Student: The target is large ribosomal subunit protein bL12 from Nostoc sp., with this sequence: SAATDQILDQLKSLSLLEAAELVKQIEEAFGVSAAAPAGGMMMMAAPGAAAAAEPVEEQTEFDVVLESVPADKKIAVLKIVREITGLGLKEAKDLVEAAPKAVKEAIAKDAAEDAKKRIEEAGGKVTVK

The starting design is an antibody Fv, with these heavy and light variable domains: VH: QVQLQESGPGLVKPSQTLSLTCSFSGFSSPTDDRDFGWIRQPSGKGLEWLAHIDDDDDTKYNPSLKSRLTISKDTSKNQVSLKITSVTAADTAVYFCARIPYKVLIVLSWGQGTLVTVSS VL: DIQMTQSTSSLSASVGDRVTITCRASQSISDFLNWYQQKPGKAVKLLIYWAKNLYSGVPSRFSGSGSGTDYTLTISSLQQEDFATYFCQQSDDLPLTFGQGTKLEIK

The predicted pose of the binder on its target:
């Protein structure tokens, strides 16, 4: 409808943090969880009936942690870490040798999964959390 | 396993241009960088790094020989080449092709080397 | 340029000996020090990278140590196949530079 189209346009101008805040505000105003489990709450219950639902917050920022590197893979992993982080050779070497250590912090999910994929292809063990 | 094989003229006369070719094979991943260099060893002497070419064809040269050196790479033929102009007896050495990832500058793989003698 | 010095040009030893080979850099190279083994008629092999990391397929009797300007390659129990020339190389800065080599010979 015209009303929903206008709201959508305004939502497009929001930062990711502002959108997350707005979701919380909507949940408070309507007493519902907008981030309900997959396939759940597709139907809004009556406002009063949904008041007890706890909001489920979708994580938007992720850390990429290098857990370990086999000795024979350190050169390959260091090369990828330098590409991902922009670190100089010495700083990247220190990071790889200090594992477990965060390679990136507070980044988007798709960037974190891409970094994980690239590091794992080089032989490192990676956790996204 | 990355394999490197040098090919060269064996004998070159002074003032001529020395041309070397290295055939490479055995890269197991298309994402492995094709970073190569040339290193030489005069008889009974130490090793001297000459040149490097990275995956993007950016080149680096030993400053002591820079004006005489040209490194190039032809990935369609799996070859790395080195030219040294205006050779003298001081250029007599065993020449090695090498895999040297630019981001770490460690020589991971060496060819067996090819002897080049500069003699009239 | 960073100069790499191996003060011992040749060393005699017997099978089973513990052998140390030293390498000195003209300035601190922050552990960017690699060791190679060269035998006649064979491709040169990487043994140790970044001062102390054993490369894939290298026997555990090889080890590296040192920091700053002074580095050491150790062979804990020398084997017949270990008689070769050993080179250090710095990867801290271009141009890449090598020590002059230490030839390990049968006593």
């Amino acid at each position: 409808s015209a009303a929903t189209d206008q709201i959508l346009d305004q939502l497009k101008s929001l930062s990711l943090l502002e959108a997350a805040e707005l979701v919380k505000q909507i949940e408070e105003a309507f007493g519902v969880s907008a981030a309900a489990p997959a396939g759940g709450m597709m139907m809004m219950a009556a406002p009063g009936a949904a008041a007890a639902a706890e909001p489920v917050e979708e994580q938007t920022e992720f850390d990429v942690v290098l857990e370990s590197v086999p000795a024979d893979k350190k050169i390959a992993v260091l090369k990828i870490v330098r590409e991902i982080t922009g670190l100089g050779l010495k700083e990247a070497k220190d990071l790889v040798e200090a594992a477990p250590k965060a390679v990136k912090e507070a980044i988007a999910k798709d960037a974190a999964e891409d970094a994980k994929k690239r590091i794992e292809e080089a032989g490192g063990k990676v956790t996204v959390k | 396993q990355v394999q490197l094989q040098e090919s060269g003229p064996g004998l070159v006369k002074p003032s001529q241009t020395l041309s070397l070719t290295c055939s490479f094979s055995g890269f197991s991943s298309p994402t492995d960088d094709r970073d190569f260099g040339w290193i030489r060893q005069p008889s009974g002497k130490g090793l001297e790094w000459l040149a490097h070419i990275d995956d993007d064809d950016d080149t680096k040269y030993n400053p002591s020989l820079k004006s005489r050196l040209t490194i190039s790479k032809d990935t369609s033929k799996n070859q790395v080449s080195l030219k040294i102009t205006s050779v003298t007896a001081a250029d007599t050495a065993v020449y090695f092709c090498a895999r040297i990832p630019y981001k770490v500058l460690i020589v991971l793989s060496w060819g067996q080397g090819t002897l080049v003698t500069v003699s009239s | 340029d960073i100069q790499m010095t191996q003060s011992t040009s040749s060393l005699s030893a017997s099978v089973g000996d513990r052998v140390t080979i030293t390498c000195r850099a003209s300035q601190s190279i922050s552990d960017f020090l690699n060791w190679y083994q060269q035998k006649p008629g064979k491709a040169v092999k990487l043994l140790i990278y970044w001062a102390k990391n054993l490369y894939s397929g290298v026997p555990s009797r090889f080890s590296g140590s040192g920091s700053g300007t002074d580095y050491t390659l150790t062979i804990s129990s020398l084997q017949q196949e270990d008689f070769a020339t050993y080179f250090c190389q710095q990867s801290d800065d271009l141009p890449l530079t090598f020590g002059q080599g230490t030839k390990l010979e049968i006593k």

How does it sit on the target?

Tutor: It covers a mostly helical patch where lysines surround hydrophobic side chains. Numbering runs sequentially along each chain and follows no antibody scheme. In CDR-H3, heavy Val104 and Ile106 rest on target Ile75, while heavy Lys103 lies along target Lys79, Arg82 and Glu83. In CDR-L1, light Ser30 meets target Lys90, and light Phe32 covers target Leu89, Lys90 and Lys93.

In CDR-L2, light Trp50 lies against target Lys74, Leu78 and Lys93, and light Asn53 hydrogen bonds to target Lys74 and Glu97. The framework residue light Tyr49 touches target Lys74 and Ile75 and hydrogen bonds to the backbone of target Ala71. All the structures and outcomes we discuss come from computation, with nothing measured in an experiment.

Student: Each mutant is compared with the parent, the best design so far. What happens on changing light Asn53 to His?

Tutor: Predicted affinity falls, so the starting design remains the parent. The small amide of Asn reaches both target Lys74 and Glu97, and a bulkier ring may fit that spot less well. The mutant cannot be placed reliably on the target, however, so that remains a guess.

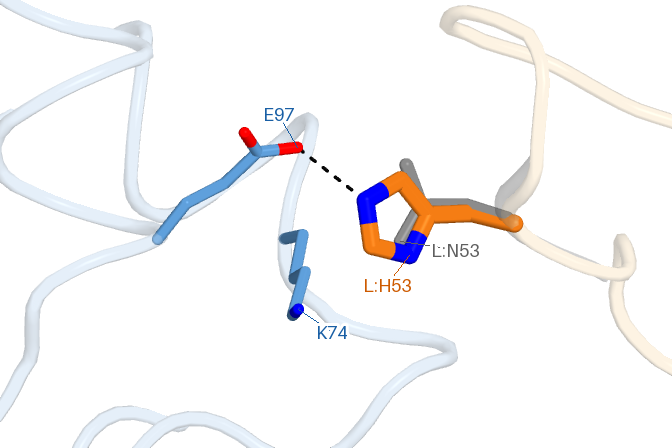
Light Asn53 to His beside target Lys74 and Glu97, with the old side chain in gray, the new one in orange and target residues in blue. Here and below, any dashes link polar atoms that lie close in one sampled model; the text goes by what most predictions agree on, which may be fewer bonds.

Student: What about heavy Lys103 to Phe?

Tutor: Predicted affinity rises, and this mutant becomes the parent. Lys lies along target Lys79, Arg82 and Glu83, whereas Phe settles against target Ile75, Leu78 and Lys79, keeping the backbone hydrogen bond to Arg82. Neighboring heavy Val104 also gains contact with target Leu78. The likely benefit is that the ring covers hydrophobic surface, and removing a positive charge from between two basic residues may help too.

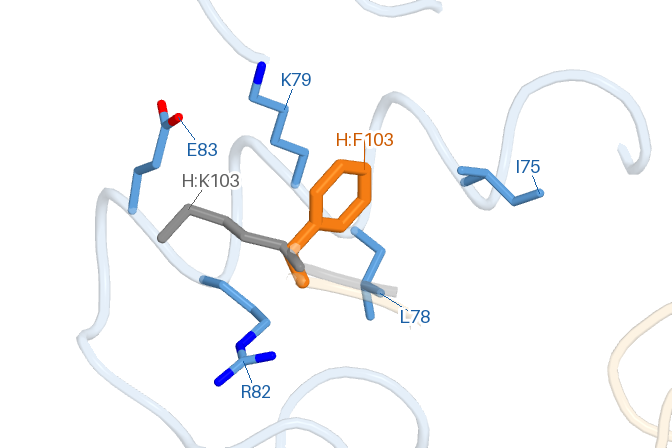
Heavy Lys103 to Phe, with target Ile75, Leu78, Lys79, Arg82 and Glu83.

Student: Staying at that position, how does heavy Phe103 to Gln do?

Tutor: Predicted affinity probably decreases, and Phe stays. Gln keeps the backbone hydrogen bond to target Arg82 and adds one from its side chain, while heavy Thr31 picks up contacts with target Lys79, Ile80 and Ala122. But Gln lies against target Lys79 and Arg82 and leaves Ile75 and Leu78. The gains seem not to repay that lost hydrophobic contact.

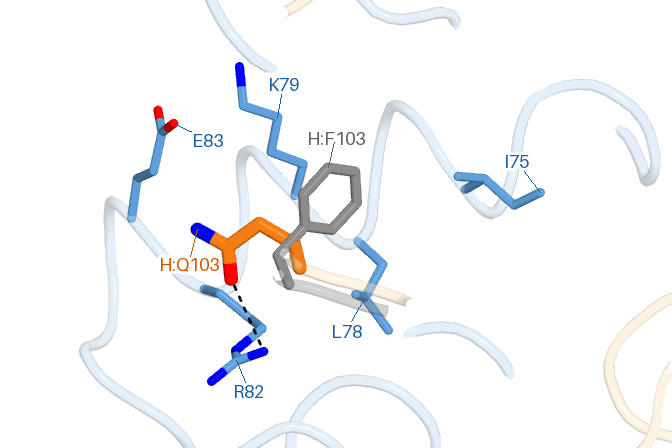
Heavy Phe103 to Gln, with target Ile75, Leu78, Lys79, Arg82 and Glu83.

Student: And light Phe32 to Trp?

Tutor: Predicted affinity is about the same, so the parent is kept. Trp still covers target Leu89 and Lys93 but gives up Lys90. Elsewhere, heavy Phe103 reaches target Leu89, light Trp50 reaches target Glu97, and light Asn53 rests on target Lys74. Against that, heavy Phe103 loses its backbone hydrogen bond to target Arg82, and heavy Val104 leaves target Leu78. The gains and losses appear to cancel.

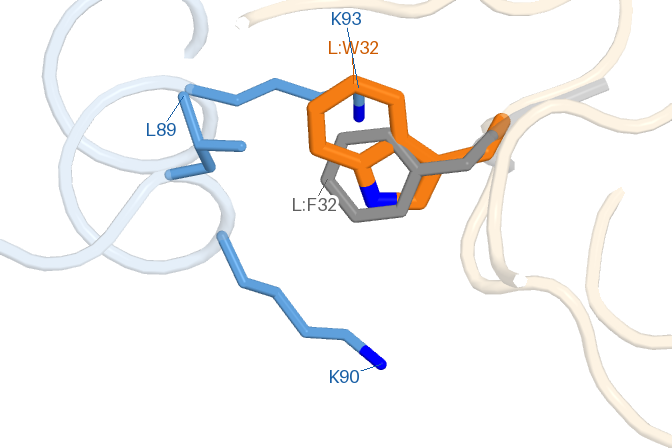
Light Phe32 to Trp, near target Leu89, Lys90 and Lys93.

Student: What does heavy Asp33 to Gln do, in CDR-H1?

Tutor: It leaves predicted affinity essentially unchanged and is not carried forward. In the parent, Asp forms a salt bridge with target Lys79, which Gln only grazes. Heavy Thr31 gains a backbone hydrogen bond to that lysine, and heavy Val104 loses target Leu78. Perhaps the new bond compensates, or perhaps the salt bridge is worth little, as is common where water competes for the charges.

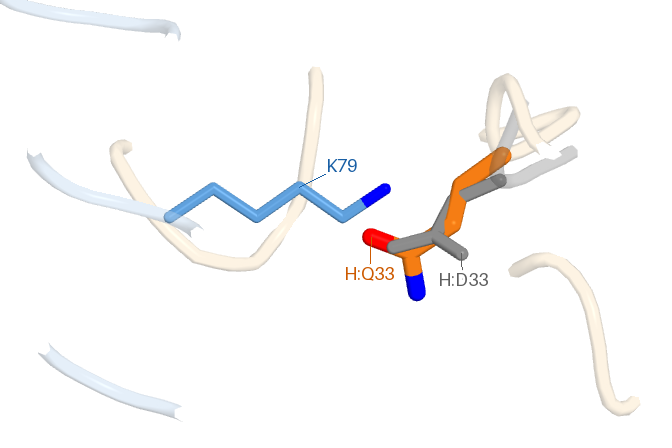
Heavy Asp33 to Gln, beside target Lys79.

Student: How about light Asn53 to Asp?

Tutor: Predicted affinity holds roughly steady, and Asn stays. In this parent, Asn makes only faint contact with target Lys74 and Glu97. Asp lies against Lys74 and forms a salt bridge with it, but also brings its negative charge near Glu97, so attraction and repulsion plausibly offset each other. Among other shifts, heavy Asp33 comes close to the similarly charged target Glu83, while heavy Thr31 gains a backbone hydrogen bond to target Lys79.

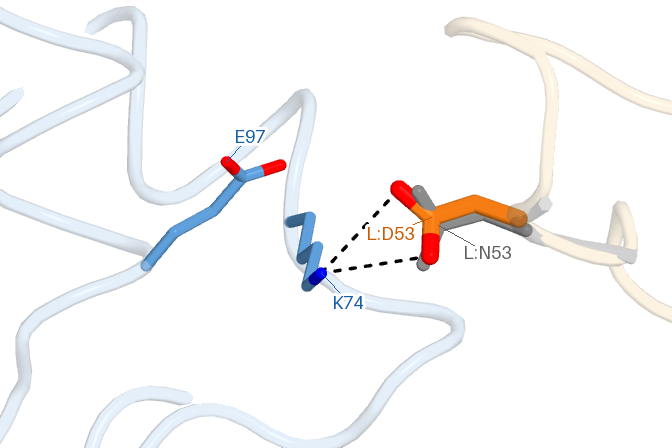
Light Asn53 to Asp, with target Lys74 and Glu97.

Student: What comes of light Trp50 to His?

Tutor: That change is predicted to destabilize the complex, so it is dropped. Trp spans target Lys74, Leu78 and Lys93, while the smaller His reaches only Lys93. Heavy Ile106 also loses target Ile75, and light Tyr49 loses its hydrogen bond to target Ala71. A broad indole can cover both a leucine and the hydrocarbon stems of lysines, and here it may help seat its neighbors as well.

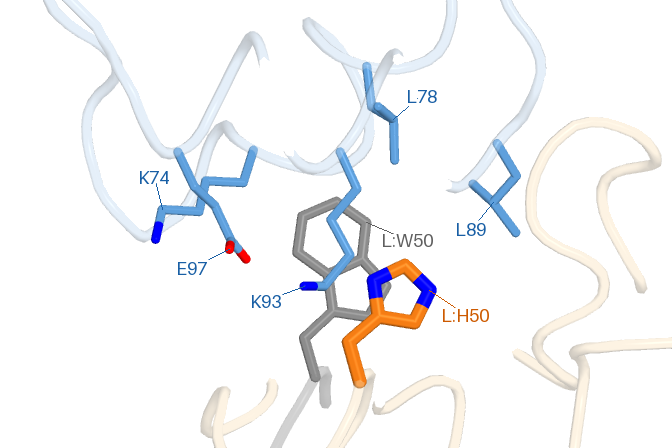
Light Trp50 to His, among target Lys74, Leu78, Leu89, Lys93 and Glu97.

Student: And if the change is light Phe32 to Glu?

Tutor: Predicted affinity hardly moves, and the parent stands. Glu gives up the ring's contact with target Leu89, stays against Lys93 and forms a salt bridge with Lys90. Heavy Phe103 trades contact with target Leu78 for Arg82, and light Tyr49 adds contacts with target Ala71 and the backbone of Lys74. The charge pair may roughly replace the hydrophobic contact that is lost.

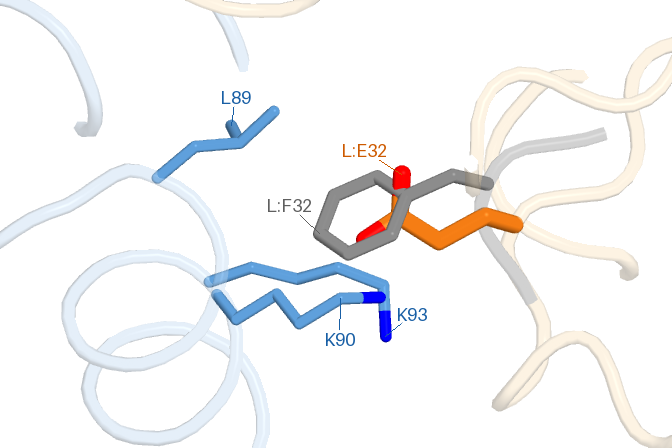
Light Phe32 to Glu, near target Leu89, Lys90 and Lys93.

Student: What about light Trp50 to Asp?

Tutor: Predicted affinity falls sharply, and Trp is retained. There is no dependable structure for this mutant, so its contacts are unknown. Together with the His mutant, it suggests that the surface formed by target Lys74, Leu78 and Lys93 needs broad coverage, which a short acid cannot supply even with lysines nearby.

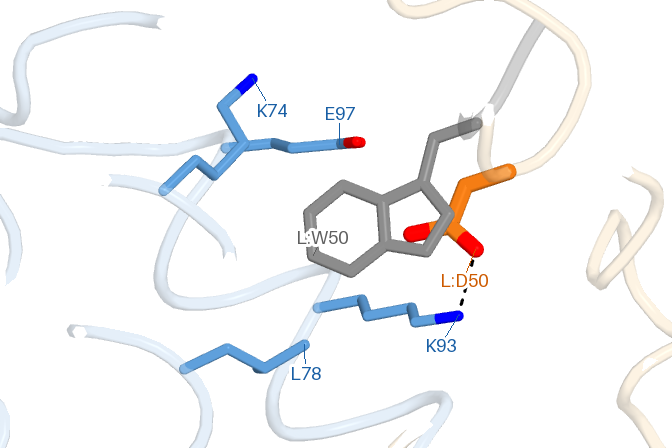
Light Trp50 to Asp, with target Lys74, Leu78, Lys93 and Glu97.

Student: In the framework, how does light Tyr49 to Trp fare?

Tutor: Predicted affinity decreases, so Tyr stays. Tyr touches target Ile75 and hydrogen bonds to the backbone of Ala71. Trp loses that bond and spreads over target Lys74, Ile75 and Leu78. Light Trp50 and Ser56 gain contacts with target Leu89 and Asp72, respectively, but heavy Phe103 and Val104 lose target Leu78, and heavy Ile106 loses target Ile75. The larger ring seems to take surface away from CDR-H3.

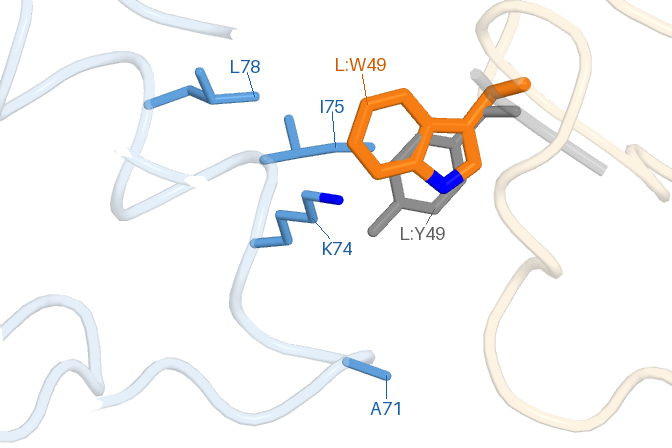
Light Tyr49 to Trp, with target Ala71, Lys74, Ile75 and Leu78.

Student: And light Tyr49 to Val?

Tutor: This mutant is also set aside, because predicted affinity falls. Val still touches target Ile75 but has no hydroxyl to offer the backbone of Ala71, and heavy Val104 loses target Leu78. With both a larger and a smaller residue doing worse, Tyr appears to offer a useful combination of reach and shape, perhaps helped by its hydroxyl.

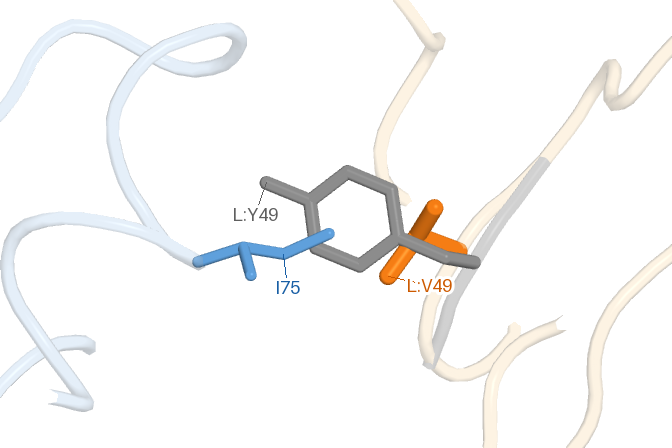
Light Tyr49 to Val beside target Ile75, with the old binder superimposed on the new pose.

Student: What happens with heavy Ile106 to Gly?

Tutor: The change is predicted to destabilize the complex greatly, and the parent is unchanged. Ile rests on target Ile75, and Gly has no side chain to do so. It may also make the loop more flexible. Both explanations are inferences, since the mutant's placement on the target is too uncertain to interpret.

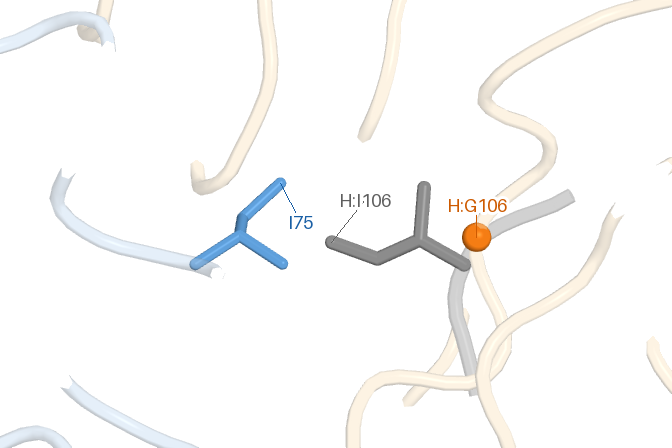
Heavy Ile106 to Gly, beside target Ile75.

Student: How about light Phe32 to Leu?

Tutor: Predicted affinity increases by a large margin, and this becomes the parent, carrying light Leu32 along with heavy Phe103. Leu touches target Leu89, Lys90 and Lys93 just as Phe does, and the only addition is light Trp50 meeting target Glu97. Those contacts do not explain so large a gain. Possibly a compact, branched hydrophobe nests there more comfortably than a flat Phe or Trp ring, while keeping the Leu89 contact that Glu forfeits.

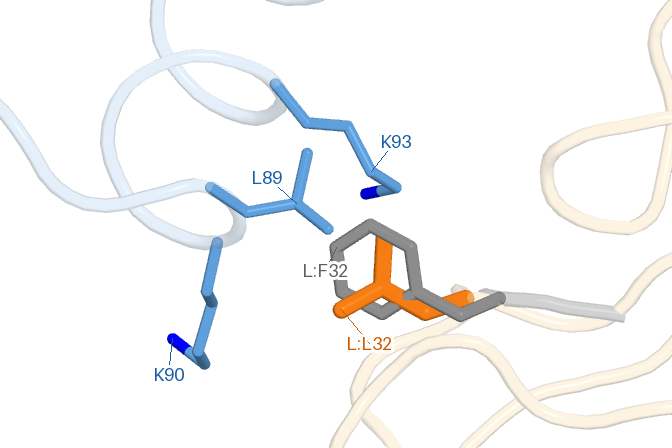
Light Phe32 to Leu, near target Leu89, Lys90 and Lys93.

Student: What does heavy Ile106 to Leu do?

Tutor: It is predicted to stabilize the complex, so it joins the earlier two changes in a new parent. Leu rests on target Ile75, as Ile does. Meanwhile, light Ser30 loses a backbone hydrogen bond to target Lys93, and light Tyr49 loses its bond to target Ala71 and its contact with Lys74. The contacts therefore give no clear reason for the improvement, though moving the side chain's branch outward may give a better fit against Ile75.

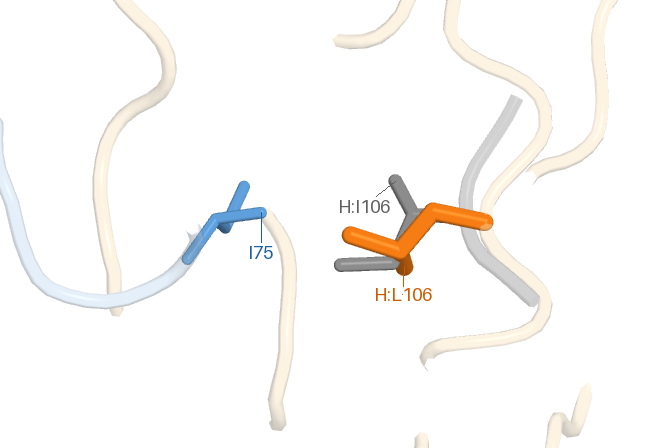
Heavy Ile106 to Leu, beside target Ile75.

Student: And heavy Phe103 to Val?

Tutor: Predicted affinity falls steeply, so Phe is kept. Val preserves the backbone hydrogen bond to target Arg82 and lies against Lys79 and Arg82, but no longer reaches Ile75 or Leu78. Heavy Val104 shifts from target Leu78 to Ile75, and light Trp50 loses target Lys74, although light Tyr49 regains target Ala71 and Lys74. Lys, Gln and Val at this position all miss the Ile75 and Leu78 surface, which suggests that reach matters as well as hydrophobicity.

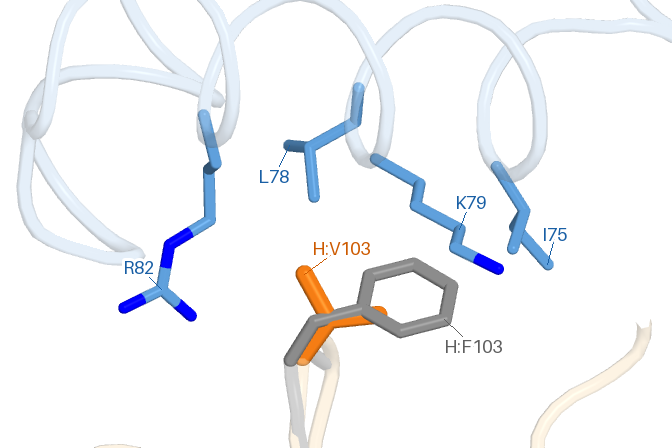
Heavy Phe103 to Val, with target Ile75, Leu78, Lys79 and Arg82.

Student: Which design comes out best overall?

Tutor: The one combining heavy Lys103 to Phe, light Phe32 to Leu and heavy Ile106 to Leu. Its predicted affinity is far higher than that of the starting design, and its interface is modelled with confidence.

Its sequence is: VH: QVQLQESGPGLVKPSQTLSLTCSFSGFSSPTDDRDFGWIRQPSGKGLEWLAHIDDDDDTKYNPSLKSRLTISKDTSKNQVSLKITSVTAADTAVYFCARIPYFVLLVLSWGQGTLVTVSS VL: DIQMTQSTSSLSASVGDRVTITCRASQSISDLLNWYQQKPGKAVKLLIYWAKNLYSGVPSRFSGSGSGTDYTLTISSLQQEDFATYFCQQSDDLPLTFGQGTKLEIK

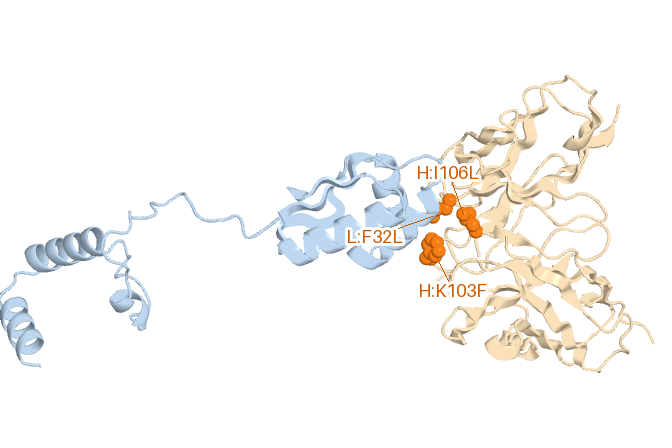
The whole final complex, with the target in pale blue, the binder in pale orange and the side chains that differ from the start as orange spheres.

Student: So what does this target want from a binder?

Tutor: The predictions favor well-fitted hydrophobic coverage of target Ile75, Leu78 and Leu89 and the lysine stems around them. That means a ring with the reach of Phe at heavy 103, supported by heavy Val104, and the broad face of Trp at light 50. Leu is the preferred residue among those tried at both heavy 106 and light 32. Tyr is favored at light 49, even though its hydrogen bond to target Ala71 is absent from the best design. At light 53, a small polar residue such as Asn or Asp does better than His.

Despite the many lysines, adding a salt bridge at light 32 or light 53, or removing one at heavy 33, makes little predicted difference. The predictions argue against shrinking heavy Phe103 or light Trp50, removing the side chain at heavy 106, and putting a ring at light 49 so large that it competes with CDR-H3 for target Ile75 and Leu78.